The binder covers a mixed surface on a glycosyltransferase family 2 protein from the Bacillus subtilis group: the end of a helix, the loop that follows it, neighboring strands and the N-terminus.

Target sequence: MVKITAAVPTYNSEHFISRCLDSLVQQTMPNNEYEIICVDDCSQDGTVSILKKYSEQYSNITVIEREKNSGGPGEPRNQAIRAANGEYIFLLIPMIM

Starting antibody Fv: VH: EVQLVESGGGLIQPGGSLRLSCAASGLTLSNNRMHWVRQAPGKGLEWVSVLKARGDTYYADSVKGRFTISRNNSKNTLYLQMNSLRAEDTAIYYCARQDKRVLDSWGQGTLVTVSS VL: DIQMTQSPSSVSASVGDRVTITCRASQGISSLLAWYQQKPGKAPQLLIYAASKLQSGVPPRFSGSGSGTDFTLTITSLQPEDFASYYCQQTLYISTPTFGGGTKVEIK

Predicted starting complex, target first:
């Protein structure tokens, strides 16, 4: 059962996203009890490539690619919340949005 | 092994009420997201409702206000209370377990016929 | 809500044929799409998840592809047991899932 969703909105975050995801996957909570939902706001750098690599390696990471940039973190965050399976949602603030 | 067995379907007049049951084994309902999905004769699948592990519920617009999803944890049984039934509610009703983002386990279904 | 449009609504094919079924979402859903198979008189069964990943026990003649709004289910060598209806489902908003209208595959 998924207890916690970590919601991670991303935009042009290629320099920061690996450290963020590494800290999230290194939690002591069992992998089947939390999920990570990354919502990419149509990045133009290597962010999406990095996200996809993590999702192939970690079954509890889901990547949602938005088709158009929304101009801020609100829409990606709202989409992650709506897509969340966790009973509780932990929201992360994107570093460069 | 997950098994889901629906019951409580039958023939009912418009405006009537009916409660469907879904007896679960091989899983604990309070630890799982459970769905009702229906299928009108000769038609496609239509999502009806979800009950989340913590008790939050969502409904399709077509049934909101008339149907209530619930569970009894000690009996490990899911319910769909259907009120103000209409002819368009005629369908086979399936319960299904959500695993990750998919419905991986389904019951055999129970037929509800709403006929004047 | 996300509308899922499936085509064709039915197809007749011979054993050994390649069959292609398409599913279109009204908005982008990334790769968050499932395919279900429903044999006559039976409940649906999960076939493919995450657009392209086969559920355990699914024969390799089934494959899924697509991302964004356009998705395809392919059966590369149709067998008699593949006579069934097939449904796509968006899994982006799984608390309000929506299904395609279905495709009935009939064996000639």
């Amino acid at each position: 059962m998924v207890k916690i969703t970590a919601a991670v909105p991303t935009y042009n975050s290629e320099h920061f996203i690996s450290r963020c995801l590494d800290s999230l996957v290194q939690q002591t909570m069992p992998n089947n009890e939390y999920e990570i939902i990354c919502v990419d706001d149509c990045s133009q750098d290597g962010t999406v490539s990095i996200l996809k690599k993590y999702s192939e390696q970690y079954s509890n990471i889901t990547v949602i690619e938005r088709e158009k940039n929304s101009g801020g973190p609100g829409e990606p965050r709202n989409q992650a919340i709506r897509a969340a399976n966790g009973e509780y949602i932990f929201l992360l603030i994107p570093m460069i949005m | 092994e997950v098994q889901l067995v629906e019951s409580g379907g039958g023939l009912i007049q418009p405006g009537g009420s009916l409660r469907l049951s879904c007896a679960a084994s091989g899983l604990t309902l309070s630890n799982n997201r459970m769905h009702w999905v229906r299928q009108a004769p000769g038609k496609g699948l239509e999502w009806v409702s979800v009950l989340k592990a913590r008790g939050d519920t969502y409904y399709a617009d077509s049934v909101k206000g008339r149907f209530t999803i619930s569970r009894n944890n000690s009996k490990n049984t899911l319910y769909l209370q259907m009120n103000s039934l209409r002819a368009e509610d005629t369908a086979i009703y399936y319960c299904a377990r959500q695993d990750k983002r998919v419905l991986d386990s389904w019951g055999q279904g129970t037929l509800v016929t709403v006929s004047s | 809500d996300i509308q899922m449009t499936q085509s064709p609504s039915s197809v007749s094919a011979s054993v050994g044929d390649r069959v292609t079924i398409t599913c279109r979402a009204s908005q982008g859903i990334s790769s968050l799409l499932a395919w279900y198979q429903q044999k006559p008189g039976k409940a649906p069964q999960l076939l493919i998840y995450a657009a392209s990943k086969l559920q355990s026990g699914v024969p390799p003649r089934f494959s899924g592809s697509g991302s964004g709004t356009d998705f395809t289910l392919t059966i590369t060598s149709l067998q008699p047991e593949d006579f069934a209806s097939y449904y796509c489902q968006q899994t982006l908003y799984i608390s309000t899932p929506t299904f395609g209208g279905g495709t009935k595959v009939e064996i000639k």

Binder residues are marked HC (heavy chain) or LC (light chain), and unmarked residues belong to the target. Numbering is sequential along each chain. All structures and binding changes here are computed predictions, not experimental observations. Each design is made from, and compared with, the best one so far, called the template.

## Design 1: Three loops

Q: HC N31 rests on M1, HC R33 hydrogen-bonds to the A84 and N85 backbone, HC R101 pairs with E35, and LC I94 grazes N85. Does HC N31S + HC R33L + HC R101Y + LC I94V reduce binding?

A: Yes, predicted binding falls sharply, and no reliable pose emerges. Losing both arginines' polar contacts is a plausible cause, though no single mutation can be blamed.

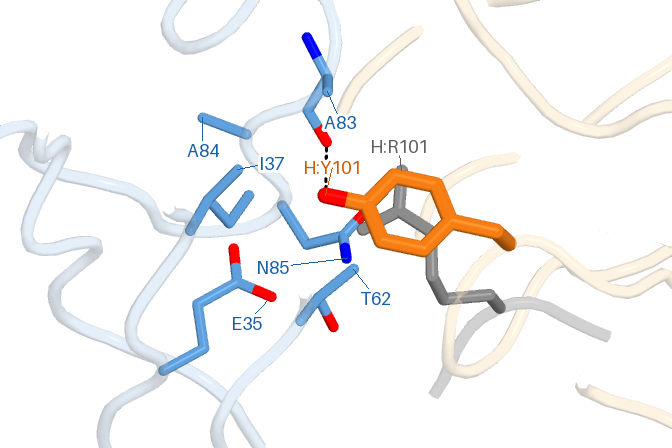
HC R101Y near E35, A83 and N85, with the old side chain gray, the new one orange and target residues blue. These views use one predicted model apiece and draw its polar contacts as dashes; the discussion ignores those that don't recur across predictions.

## Design 2: HC K52R

Q: HC K52, in CDR-H2, has no stable contact with the target. Would HC K52R be a step backward?

A: No, the prediction is more like standing still. Arginine reaches the G86 backbone with a hydrogen bond that apparently adds little, so the template keeps lysine.

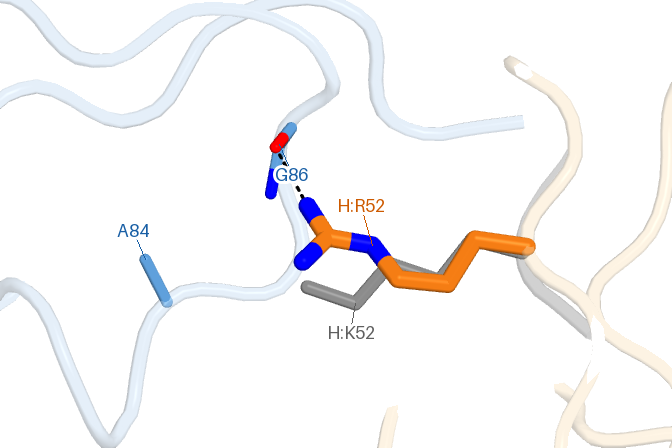
HC K52R beside A84 and G86.

## Design 3: Prolines and basic residues

Q: HC R33 bonds to the A84 and N85 backbone, and HC R54 lies against E87 and Y88. LC G28 bonds to E67, and LC S30 to the E65 backbone. Does HC R33P + HC R54K + LC G28P + LC S30R improve on the template?

A: No, predicted binding declines steeply. HC K54 preserves its position's contacts, but neither proline holds the target, and LC R30 only brushes it. New contacts elsewhere, including an LC S95 backbone bond to R82, seem unable to offset the lost hydrogen bonds.

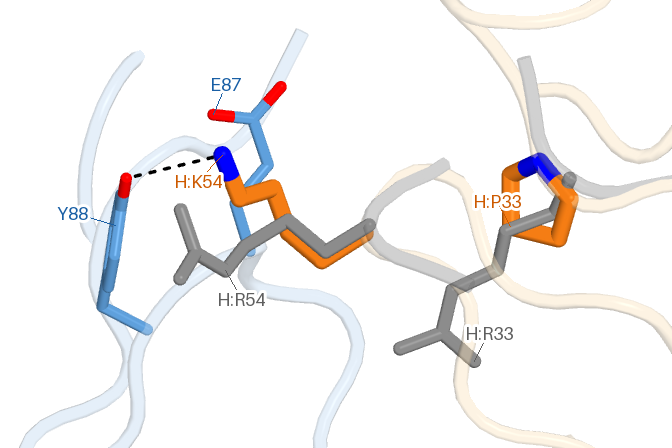
HC R54K + HC R33P near E87 and Y88, with the old binder laid onto the new pose.

## Design 4: HC R54S

Q: HC R54, in CDR-H2, leans on E87 and Y88 and hydrogen-bonds to the latter. Is HC R54S a gain or a loss?

A: Seemingly neither; the prediction is a wash. Serine gives up those contacts, suggesting that they contribute little. The template stays.

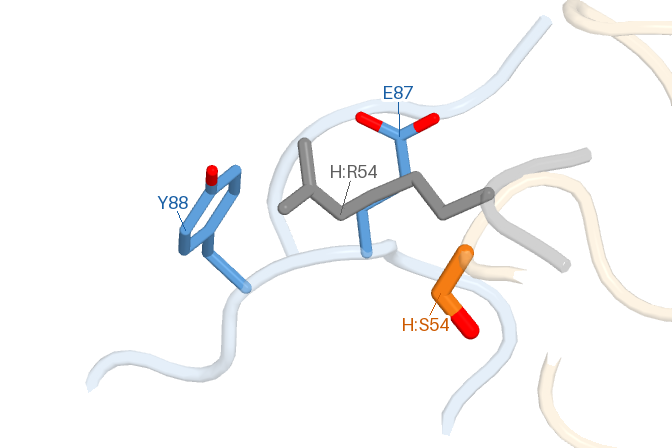
HC R54S beside E87 and Y88.

## Design 5: Both chains

Q: HC R33 and HC R54 contact the stretch from A84 to Y88, LC L92 sits against I64, and LC T96 skims R82. Is HC R33W + HC R54E + LC L92V + LC T96H expected to enhance or reduce affinity?

A: It is expected to reduce it greatly. There is no dependable complex to inspect, but tryptophan could disrupt the backbone bonds of HC R33, and glutamate could repel E87.

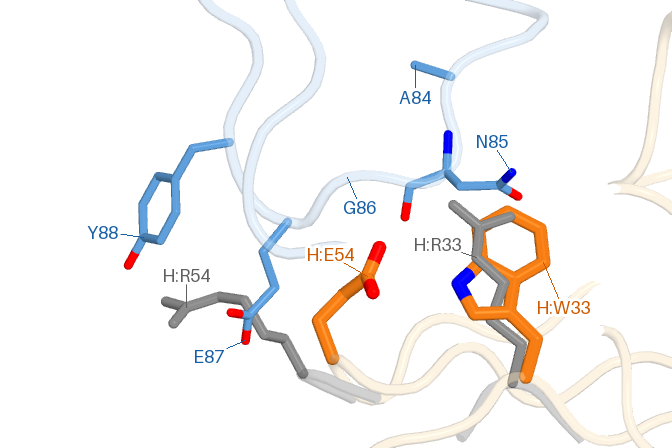
HC R33W + HC R54E along the target from A84 to Y88.

## Design 6: LC Y93V

Q: LC Y93, in CDR-L3, lies across helix residues Q79, R82 and A83 and hydrogen-bonds to Q79. Does LC Y93V reduce binding?

A: Yes, predicted binding drops heavily, leaving the pose uncertain. Valine is probably too short to cover the helix, and its side chain cannot hydrogen-bond.

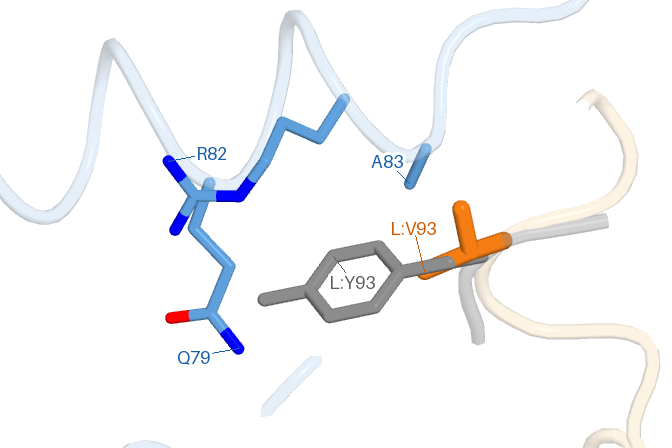
LC Y93V beside Q79, R82 and A83.

## Design 7: HC R101K

Q: HC R101, in CDR-H3, forms a salt bridge with E35 and a hydrogen bond to the A83 backbone. Would HC R101K be a step backward?

A: Yes, modelled binding worsens greatly, with no convincing pose. Lysine keeps the charge, but bridging both partners likely takes arginine's broad guanidinium group.

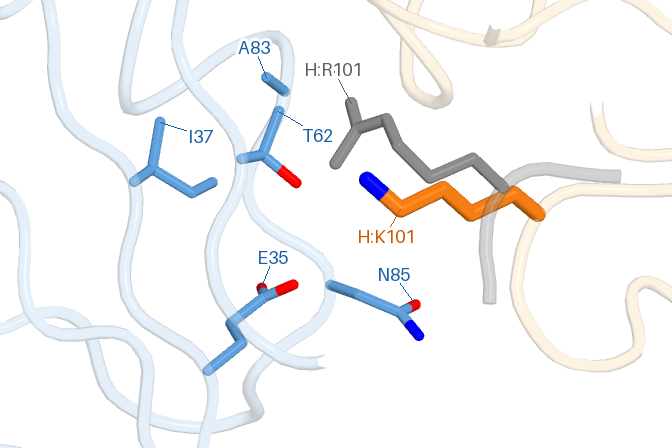
HC R101K near E35, I37 and A83.

## Design 8: LC L92V

Q: LC L92, in CDR-L3, makes a hydrophobic contact with strand residue I64. Does LC L92V improve on the template?

A: No, predicted binding declines. Valine only grazes I64 and A83, probably because it is one carbon too small to fill the space.

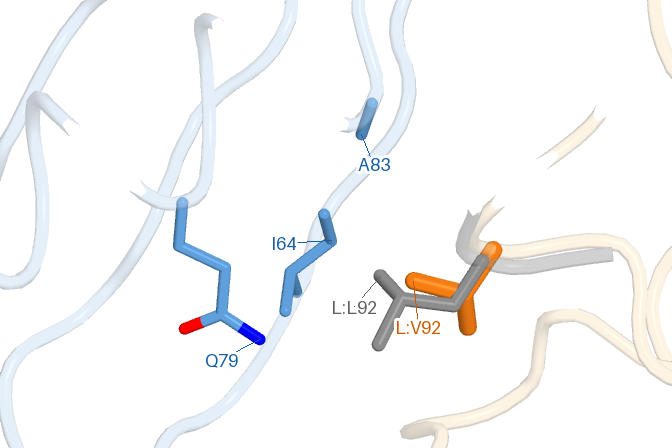
LC L92V near I64, Q79 and A83.

## Design 9: LC L92G

Q: LC L92G removes the side chain that meets I64. Is that a gain or a loss?

A: Seemingly a large loss in predicted binding. No trustworthy pose remains. Glycine presumably leaves a gap and may also loosen the loop.

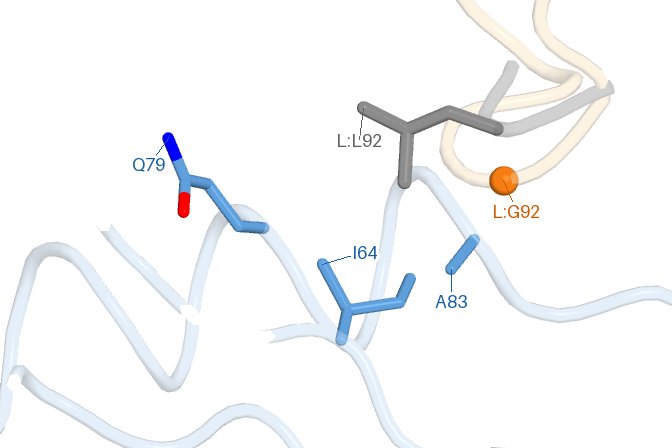
LC L92G near I64, Q79 and A83.

## Design 10: HC K100T

Q: HC K100, in CDR-H3, hydrogen-bonds to N85 through its own backbone. Is HC K100T expected to enhance or reduce affinity?

A: It is expected to reduce it. The backbone bond survives, while LC S30 loses its bond to E65. The binder may shift a little, but the local contacts do not explain the result.

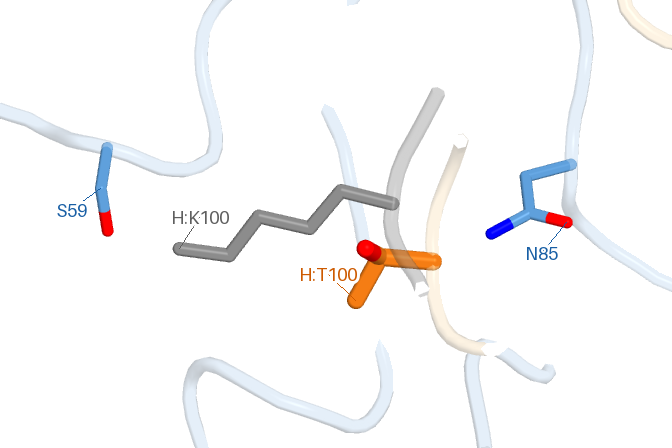
HC K100T near S59 and N85.

## Design 11: LC L92I

Q: LC L92I swaps the leucine against I64 for its isomer. Does it reduce binding?

A: No, it increases predicted binding, and LC L92I enters the template. The partner is still I64. Isoleucine branches like valine but keeps leucine's size, so the gain may reflect a better shape with enough bulk to reach.

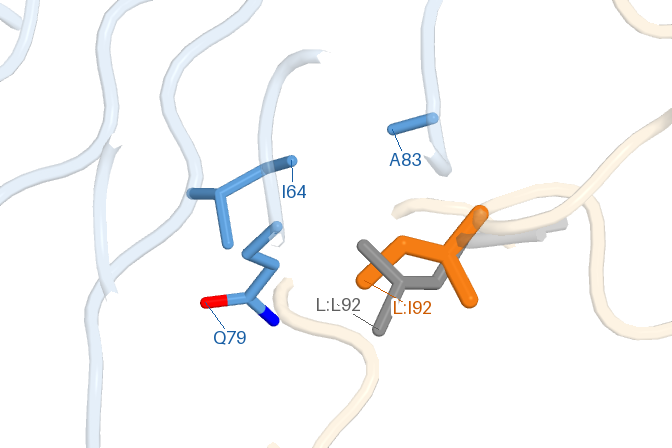
LC L92I near I64, Q79 and A83.

## Design 12: HC Q98R

Q: HC Q98, in CDR-H3, hydrogen-bonds to N85. Would HC Q98R be a step backward?

A: No, it is a predicted step forward, and joins the template. Arginine keeps the N85 bond, while HC R33 trades its packing against N85 for contact with M1 and a bond to the V2 backbone. That rearrangement may supply the benefit.

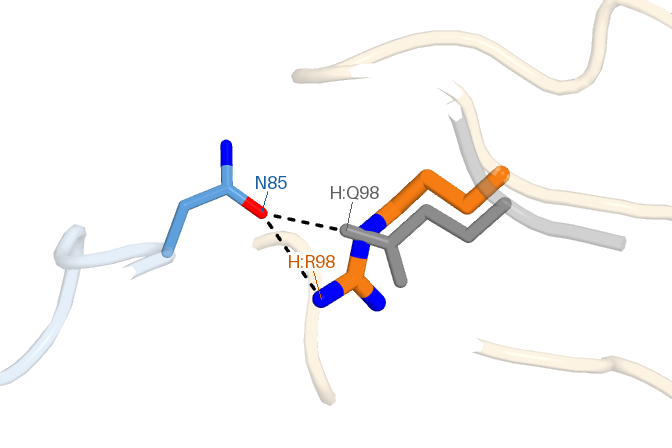
HC Q98R beside N85.

## Design 13: HC R101A

Q: HC R101 links E35 and the A83 backbone. Does HC R101A improve on the template?

A: No, computed binding declines drastically, and the binder cannot be placed reliably. Alanine's methyl group can make neither polar contact, which likely explains the loss.

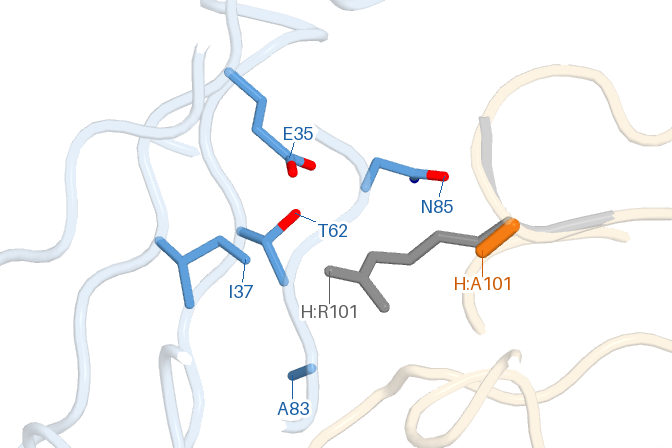
HC R101A near E35 and A83, with the variant laid onto the template's pose.

## Design 14: HC N31D

Q: HC N31, in CDR-H1, now only brushes M1. Is HC N31D a gain or a loss?

A: Seemingly neither, as predicted binding holds. Aspartate touches M1 just as lightly, probably too lightly to matter. The template is unchanged.

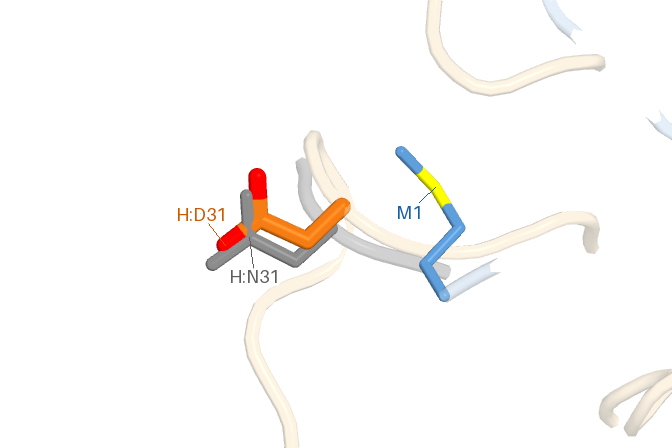
HC N31D beside M1.

## Design 15: Peripheral positions

Q: HC N31 grazes M1 and LC I94 now rests on N85, while HC V102 and LC S95 make no lasting target contact. Is HC N31D + HC V102I + LC I94V + LC S95D expected to enhance or reduce affinity?

A: It is expected to enhance it, and all four mutations carry forward. LC V94 skims A83, A84 and N85, HC D31 still grazes M1, and the other two remain out of steady contact. These contacts do not explain the gain, so the credit stays with the set.

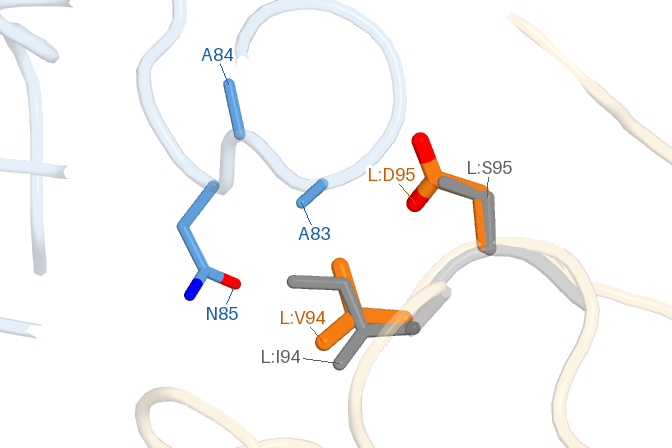
LC I94V + LC S95D near A83, A84 and N85.

## Design 16: CDR-H3 and the light chain

Q: HC R101 holds E35 and A83, and LC I92 meets I64. LC K53 and LC T96 have no regular target partner. Does HC R101S + LC K53R + LC I92P + LC T96I reduce binding?

A: Yes, predicted binding falls severely, with no credible pose. Earlier single mutations make the loss of HC R101 and LC I92 the likely causes, though their effects cannot be separated here.

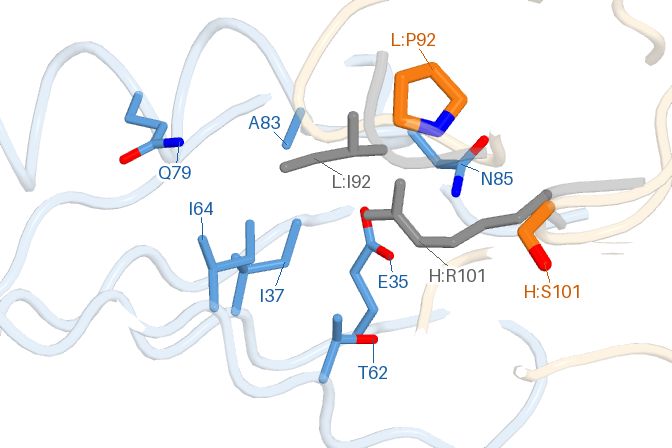
HC R101S + LC I92P near E35, I64 and A83, with the variant laid onto the template's pose.

## Design 17: LC Y93Q

Q: LC Y93 covers Q79, R82 and A83 and bonds to Q79. Would LC Y93Q be a step backward?

A: Yes, modelled binding worsens. Glutamine merely brushes R82, although LC V94 settles against N85. With valine also disfavored at LC 93, the helix appears to suit a broad ring with a polar tip.

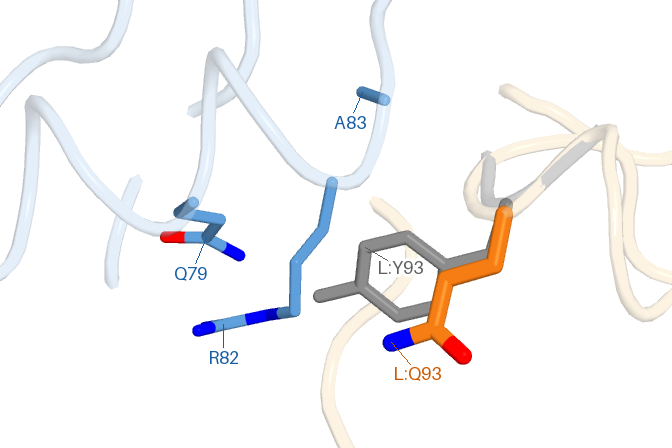
LC Y93Q beside Q79, R82 and A83.

## Design 18: HC R54Y

Q: HC R54 lies against E87 and Y88. Does HC R54Y improve on the template?

A: No, predicted binding is on a par, and the template stays. Tyrosine keeps both contacts, reaches M1 and adds a backbone hydrogen bond to E87. As with serine, the contacts at this position seem to count for little.

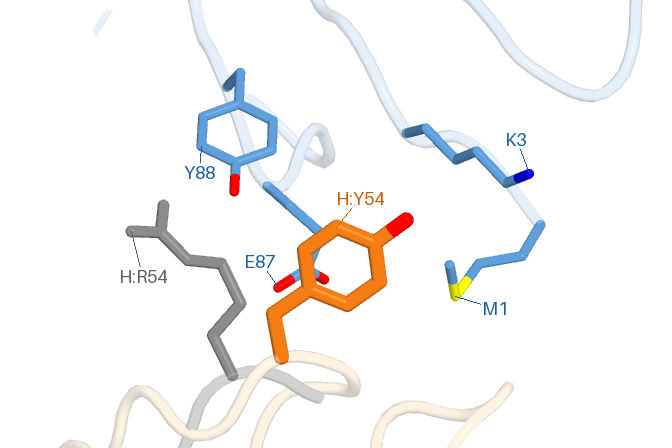
HC R54Y near M1, K3, E87 and Y88.

## What this target wants

The best is design 15, predicted to bind far better than the start. It carries HC N31D + HC Q98R + HC V102I + LC L92I + LC I94V + LC S95D.

Final sequence: VH: EVQLVESGGGLIQPGGSLRLSCAASGLTLSDNRMHWVRQAPGKGLEWVSVLKARGDTYYADSVKGRFTISRNNSKNTLYLQMNSLRAEDTAIYYCARRDKRILDSWGQGTLVTVSS VL: DIQMTQSPSSVSASVGDRVTITCRASQGISSLLAWYQQKPGKAPQLLIYAASKLQSGVPPRFSGSGSGTDFTLTITSLQPEDFASYYCQQTIYVDTPTFGGGTKVEIK

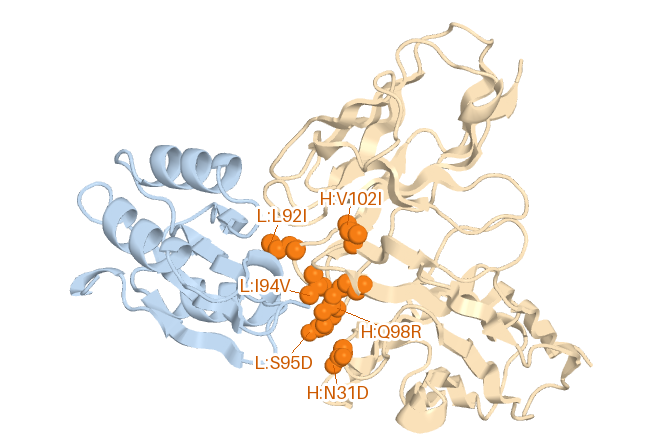
The final complex, with the target pale blue, the binder pale orange and side chains that differ from the start as orange spheres.

The predictions favor three anchors: arginine at HC 101 to bridge E35 and the A83 backbone, tyrosine at LC 93 to cover the helix and bond to Q79, and a sizeable aliphatic residue at LC 92, preferably isoleucine, against I64. They also favor arginine at HC 98 beside N85, and the four peripheral mutations as a group. HC R33, which ends up contacting M1, V2 and N85 and forming a salt bridge with E87, looks worth keeping, although it is only ever replaced alongside other mutations.

HC 31, HC 52 and HC 54 tolerate the single mutations tried, and extra contacts there bring no clear predicted gain. The changes to avoid, by these predictions, are threonine at HC 100, smaller side chains at LC 92 or LC 93, and replacing HC R101, even with lysine.